# Nanobody designs against a YlxR domain-containing protein

The target is a YlxR domain-containing protein from Bacillota: MKVRKMPLRKCIGCMESKPKKELIRIVRSKDGEMKLDVTGKSAGRGAYICNDMDCFKKMHKKKGLNKAFQQEVDEAIYKQLQEELIKNGE

The starting nanobody, numbered sequentially along its chain, is: QVKLEESGGGLVQAGRSLRLSCAASEHLDSFYSIGWFRQAPGKERESVAVIYWYGGSISYADSVKGRFTISRDNAKKTLYLQMNSLKPEDTAVYYCAAVPRGGYFKASWGQGTQVTVSS

Co-folded model of the target and the binder:
């Protein structure tokens, strides 16, 4: 029986490829709304980030969500996602 | 749709205080977060102070810690920002913003109120 290989994704903060299970999915709905997708099953376009505040700060400084989703992303949404990441690490 | 209306801005001398108010159309505990943001001319909008309902935490920008205090009156559906020891660099349009509870995060914004701090 072969061991399944874990898919790799790129962290939009540090830009390193890592197993998907080690990353947090940020999902964008068709209407341009966002959340952390803890289950990985939420519908929508996904971007991935390390569960690491330094990666979030790097991504935020370079407007990584704006680039990943090709839309303007409100500062309030960045702050809310940051807070959700902090809570996920607790 | 959440409606937010700021008031209390104005022209004030450095070292003085102002109190901003934000009237919300919903109870404040219906939000994941509600807070104050500001935008100075030629600068990007930045967070000033935010209350997060889960866990009850409050976040302040480093530039305002010890001078600004965010508070709420849930019965009046009103968020406040007490701004003490104002400096000219606090000059900006101040916005109230809320992220309603629901599936995906979506921000609602007020119209903004101008705060001008003269030396």
């Amino acid at each position: 029986m072969k061991v399944r290989k874990m898919p790799l994704r790129k962290c939009i903060g540090c830009m390193e490829s890592k197993p998907k299970k080690e990353l947090i999915r940020i999902v964008r709905s068709k209407d341009g709304e966002m959340k952390l997708d803890v289950t990985g099953k939420s519908a929508g376009r996904g971007a991935y980030i390390c569960n690491d505040m330094d990666c979030f700060k790097k991504m935020h400084k370079k407007k990584g969500l704006n680039k990943a989703f090709q839309q303007e992303v409100d500062e309030a949404i960045y702050k809310q996602l940051q807070e959700e990441l902090i809570k996920n690490g607790e | 749709q959440v409606k937010l209306e700021e008031s209390g801005g104005g022209l004030v001398q450095a070292g003085r205080s102002l109190r901003l108010s934000c009237a919300a159309s919903e109870h404040l505990d219906s939000f994941y977060s509600i807070g104050w943001f500001r935008q100075a001319p030629g600068k990007e909008r930045e967070s000033v102070a935010v209350i997060y309902w889960y866990g009850g935490s409050i976040s302040y920008a480093d530039s305002v810690k010890g001078r600004f205090t965010i508070s709420r009156d849930n019965a009046k559906k009103t968020l406040y920002l007490q701004m003490n020891s104002l400096k000219p660099e606090d000059t900006a349009v101040y916005y109230c913003a809320a992220v309603p509870r629901g599936g995906y995060f979506k921000a609602s914004w007020g119209q903004g109120t101008q705060v001008t701090v003269s030396s």

All structures and effects described here are predictions from a structural model, plausible but unconfirmed by experiment.

Design 1. The edits are Y54R in CDR2 and F105L in CDR3. Tyr54 rests against target Lys87, while Phe105 contacts target Met34, Lys35, Gln80, Leu81 and Glu84. The pair is predicted to be helpful, and this design becomes the reference. Leu105 keeps a backbone hydrogen bond to Met34 and trades Glu84 for target Ile77, while Arg54 only grazes Lys87. Leucine may fit better between the target's strand and helix, though either edit could be responsible.

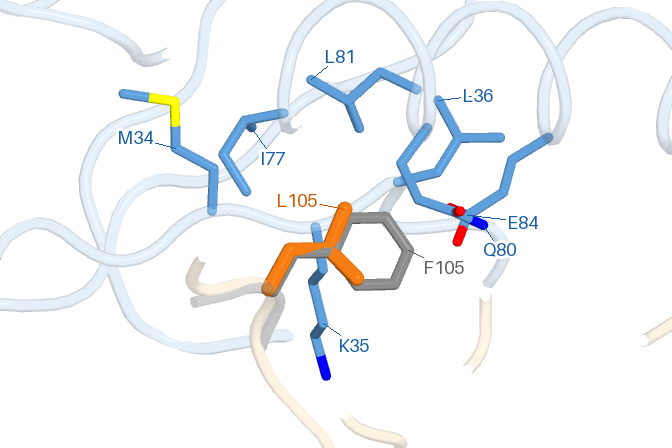
F105L, with the old side chain in gray, the new one in orange, and target residues including Met34, Ile77 and Leu81 in blue. The close-ups each come from a single predicted structure, whose polar contacts are dashed; the text counts only contacts that most of the models share.

Design 2. Y32R replaces a CDR1 tyrosine lying against target Gln80, and G103E replaces a CDR3 glycine that skims target Lys35. The design comes out far behind the reference in the prediction. It has no reliable placement on the target, so contacts cannot explain the loss.

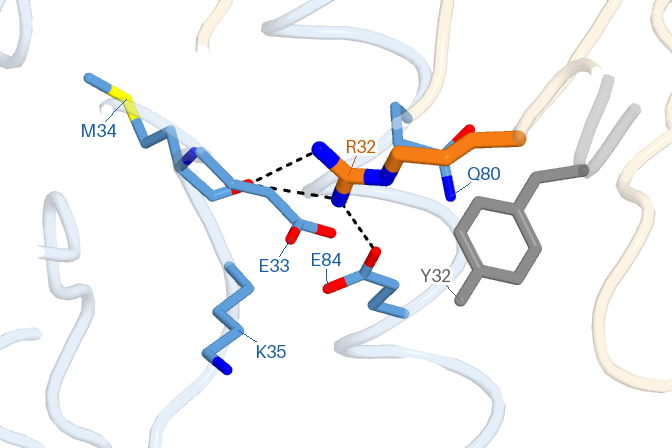
Y32R near target Glu33, Gln80 and Glu84.

Design 3. R54I is paired with Y104V in CDR3. Arg54 hardly reaches target Lys87, whereas Tyr104 covers target Val27, Ser29, Glu33, Met34 and Lys35 and hydrogen-bonds to the backbone of Ala43. These edits are predicted to be very harmful. The binding geometry becomes uncertain, plausibly because valine is too short to cover that strand surface.

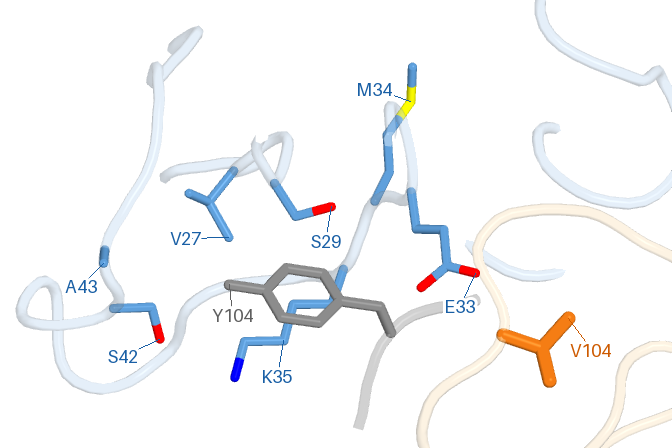
Y104V laid onto the reference pose, with target Val27, Met34 and Ala43.

Design 4. S33T in CDR1 and S57G in CDR2 alter two serines that hydrogen-bond to the target's helix, Ser33 to Gln80 and Ser57 to Glu83. In the prediction, the design falls far behind and cannot be placed with confidence. Glycine has no hydroxyl to offer, and threonine's extra methyl may crowd its site.

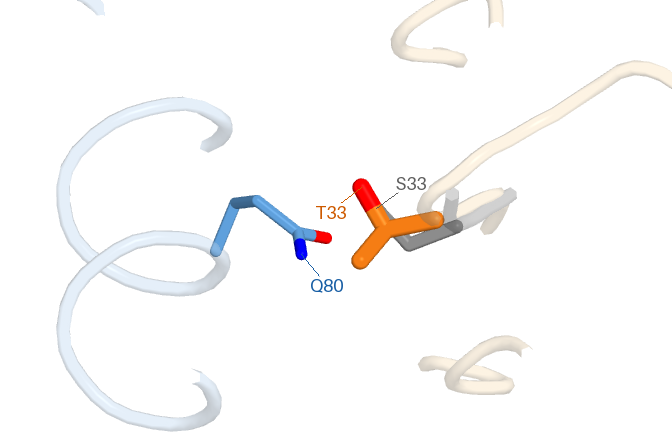
S33T overlaid on the reference pose beside target Gln80.

Design 5. S59D in CDR2 and K106G in CDR3 change lightly engaged residues: Ser59 brushes target Lys79, and Lys106 brushes target Glu33 and Ile77. The combination is predicted to be strongly harmful. No dependable complex emerges, and such faint original contacts do not account for so large a drop.

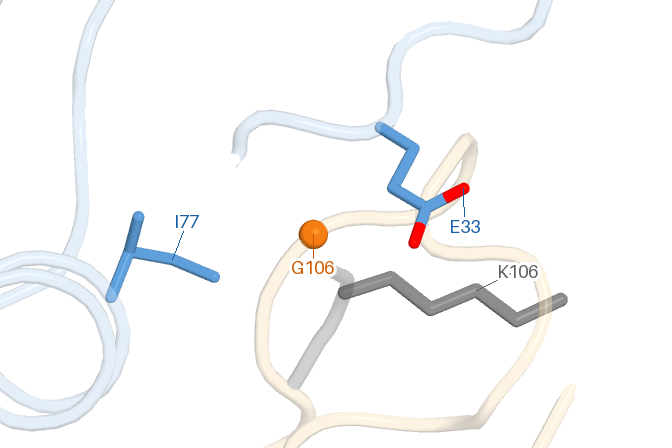
K106G with target Glu33 and Ile77.

Design 6. The edits are Y52H in CDR2 and V99L in CDR3. Tyr52 lies on target Gln80 and Glu83 and hydrogen-bonds to the backbone of Lys79, while Val99 meets target Ala76 and Gln80. The prediction puts this design far behind, with its position unresolved. Histidine may cover the helix less well, or leucine may be too bulky beside it.

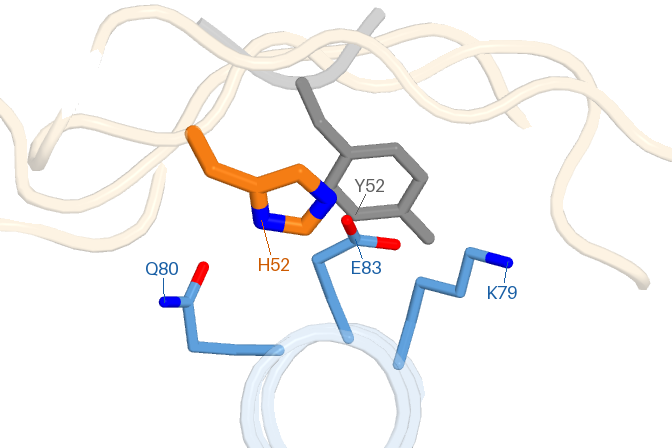
Y52H beside target Lys79, Gln80 and Glu83.

Design 7. G55A changes a CDR2 glycine at the fringe of target Lys87, and Y104D changes the tyrosine spread across the target's strands. Together they are predicted to be very harmful. The modelled arrangement is unreliable, but a likely cost is replacing a broad ring with a small negative group near target Glu33.

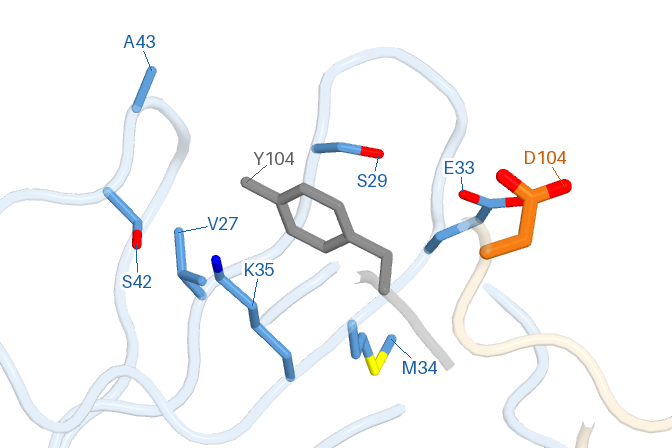
Y104D laid onto the reference pose, with target Val27, Glu33 and Lys35.

Design 8. S57R replaces the serine bonded to target Glu83, and Y104W replaces the tyrosine that covers the target's strands and bonds to its Ala43. The design comes out ahead in the prediction and becomes the reference. Arg57 forms a salt bridge with Glu83. Trp104 gives up the Ala43 bond but keeps the strand contacts and adds target Arg28. Both charge pairing and a wider ring could contribute.

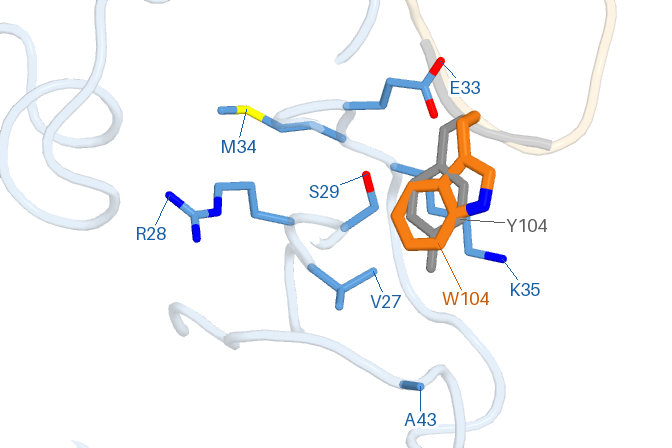
Y104W against target Val27, Arg28, Ser29 and Met34.

Design 9. S33R changes the hydrogen-bond partner of target Gln80, and G55L changes the glycine just within reach of target Lys87. This pair is predicted to be highly harmful and leaves the complex poorly defined. Both edits put large side chains in place of small ones, so crowding is a possible cause.

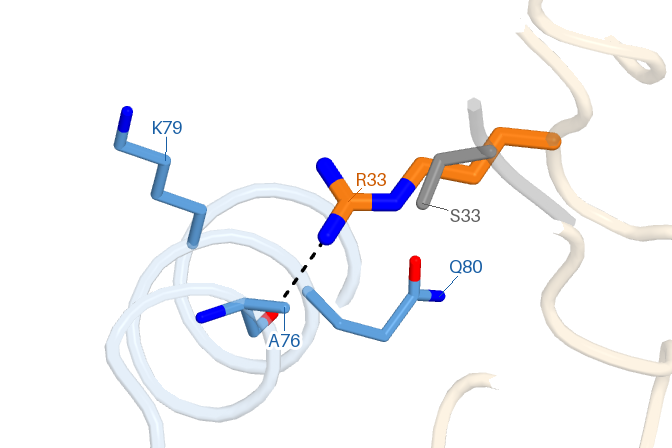
S33R near target Ala76, Lys79 and Gln80.

Design 10. A97P and A107G alter the two ends of CDR3. Ala97 makes slight contact with target Ala76, and Ala107 sits against target Asp74 and Ile77. The design trails the reference by a wide margin in the prediction, without a trustworthy placement. Proline may distort the base of the loop, while glycine removes a contacting methyl and adds flexibility.

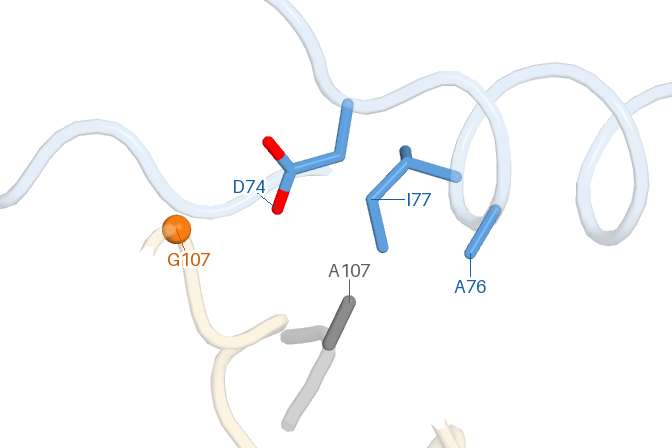
A107G overlaid on the reference pose, with target Asp74, Ala76 and Ile77.

Design 11. R57N replaces the arginine paired with target Glu83, and W104D replaces the tryptophan lying across the target's strands. The edits are predicted to be severely harmful. The new contacts are uncertain, but losing both a salt bridge and a large aromatic surface is a reasonable explanation.

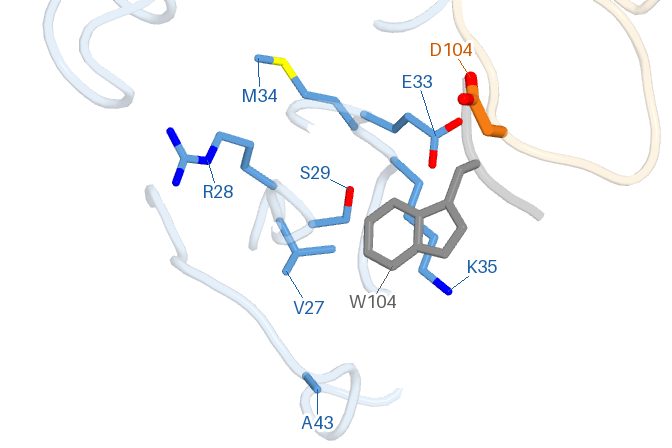
W104D laid onto the reference pose, with target Val27, Arg28 and Glu33.

Design 12. S33T is combined with R57H, changing the residues that engage target Gln80 and Glu83, respectively. In the prediction this design ends up far behind, with no settled position. Histidine is shorter than arginine and mostly uncharged, so it probably cannot keep the salt bridge. Thr33, shared with design 4, may also contribute.

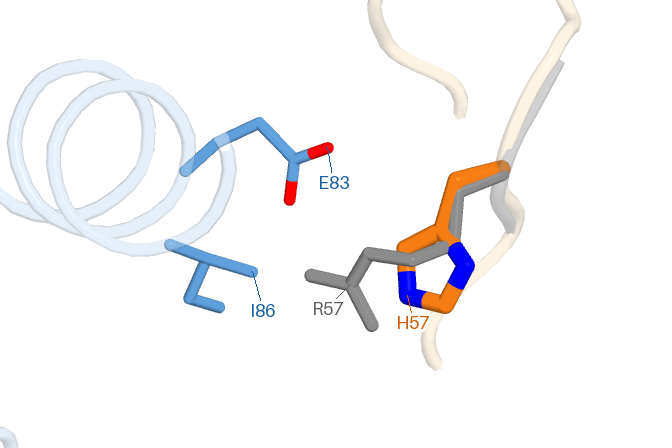
R57H overlaid on the reference pose near target Glu83 and Ile86.

Design 13. The edits are Y52D and G103Q. In the current reference, Tyr52 leans on target Glu83 and Gly103 scarcely meets target Lys35. The pair is predicted to be very harmful, and the binding mode is unclear. Aspartate removes the ring and may be repelled by Glu83.

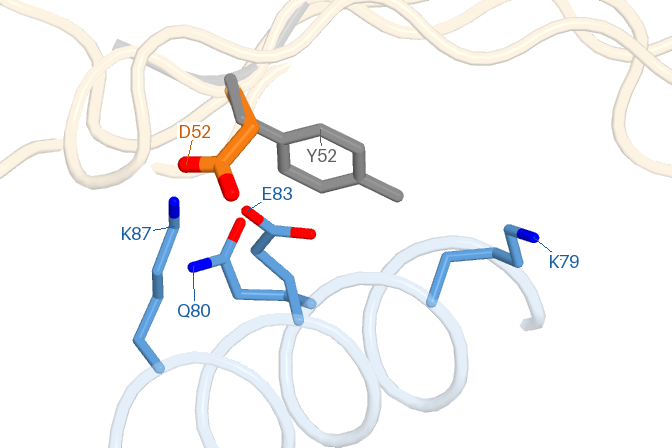
Y52D laid onto the reference pose, with target Lys79, Gln80 and Glu83.

Design 14. Y52F and G103P change the same tyrosine on target Glu83 and the same glycine near target Lys35. They are predicted to be helpful, and both carry forward into a new reference. Phe52 contacts target Lys79, Gln80 and Glu83, and binder Ser59 gains a hydrogen bond to Lys79. Pro103 still only grazes Lys35. Losing the hydroxyl may let the ring settle onto the helix, and proline may steady CDR3.

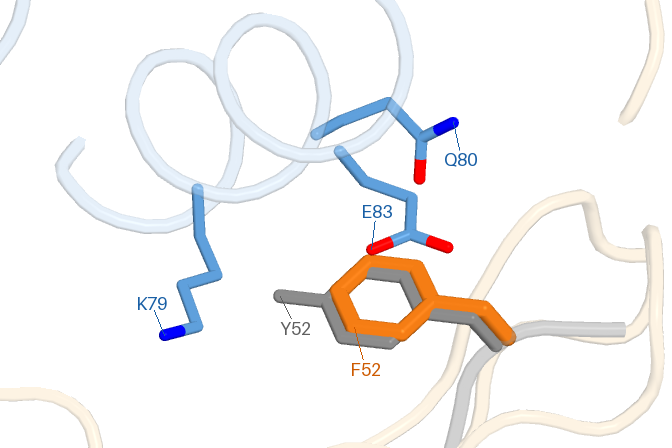
Y52F beside target Lys79, Gln80 and Glu83.

Design 15. Y32R changes a tyrosine now only brushing target Gln80, and F52L changes the ring on target Lys79, Gln80 and Glu83. The design comes out far behind in the prediction. The nanobody shifts, with Arg32 forming salt bridges to target Glu33 and Glu84 and a hydrogen bond to the Met34 backbone. Binder Phe37, Arg57 and Ser59 also gain helix contacts. However, Leu52 retains only Glu83, and binder Trp104 loses target Val27, Arg28 and Ser29. The lost packing appears to outweigh the gains.

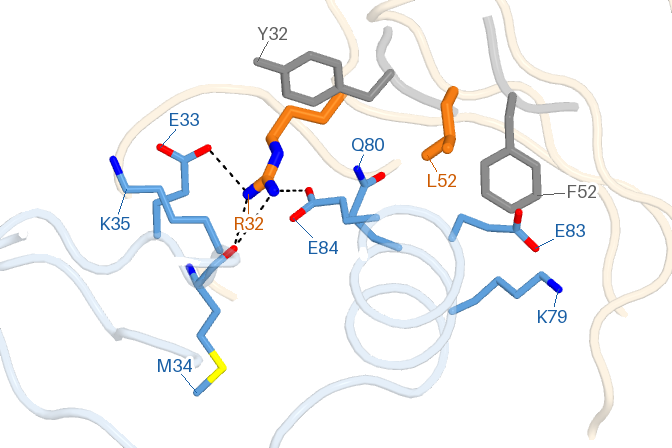
Y32R and F52L, with target Glu33, Met34, Glu83 and Glu84.

Design 16. F52H replaces the ring on the target's helix, and S59E replaces the serine hydrogen-bonded to target Lys79. The pair is predicted to be harmful. Glu59 makes a salt bridge with Lys79 and binder Leu105 picks up target Glu84, but His52 touches only target Glu83. Reduced coverage of the helix may cost more than the salt bridge returns.

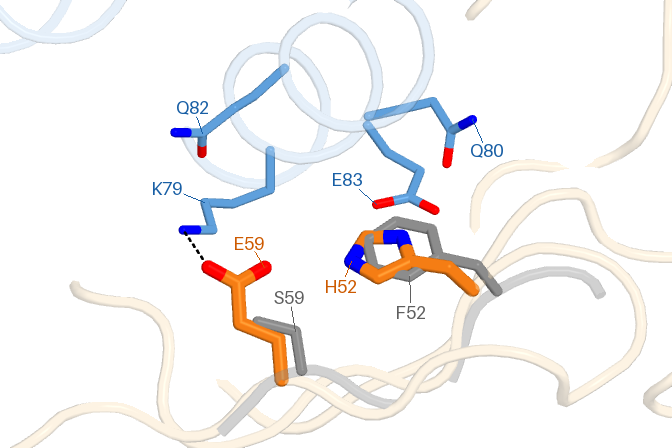
F52H and S59E, with target Lys79, Gln80 and Glu83.

Design 14 is the best overall, far ahead of the start in the prediction and with a confidently modelled interface. It carries Y52F, Y54R, S57R, G103P, Y104W and F105L.

Its sequence is: QVKLEESGGGLVQAGRSLRLSCAASEHLDSFYSIGWFRQAPGKERESVAVIFWRGGRISYADSVKGRFTISRDNAKKTLYLQMNSLKPEDTAVYYCAAVPRGPWLKASWGQGTQVTVSS

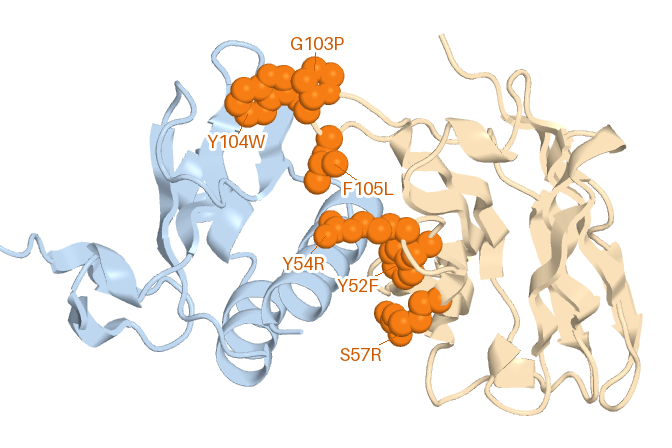
The whole final complex, with the target in pale blue, the binder in pale orange, and side chains that differ from the start as orange spheres.

The predictions favor a binder that covers the target's strands and helix together. On the strands, they favor a large aromatic at binder position 104, tryptophan in the best design. Beside it, the hydrophobic Leu105 bonds backbone to backbone with target Met34 and reaches across to the helix. Along the helix, they favor a phenyl ring at binder position 52, arginine at 57 for target Glu83, and small hydrogen-bonding serines at 33 and 59 for target Gln80 and Lys79.

The binder's compact Val99 and Ala107 fill in around target Asp74, Ala76 and Ile77. Its framework residues Phe37, Ser47 and Trp109 add packing, and Glu44 pairs with target Lys63, though these four are never varied.

The predictions disfavor designs with valine or aspartate at binder position 104, histidine, leucine or aspartate at 52, and glycine, asparagine or histidine at 57. The same goes for larger residues at 33 or 55, acids at 59, long polar side chains at 103, and arginine at 32. Added salt bridges do not appear to make up for lost ring packing. Because every edit comes with a partner, these preferences at single positions remain inferences.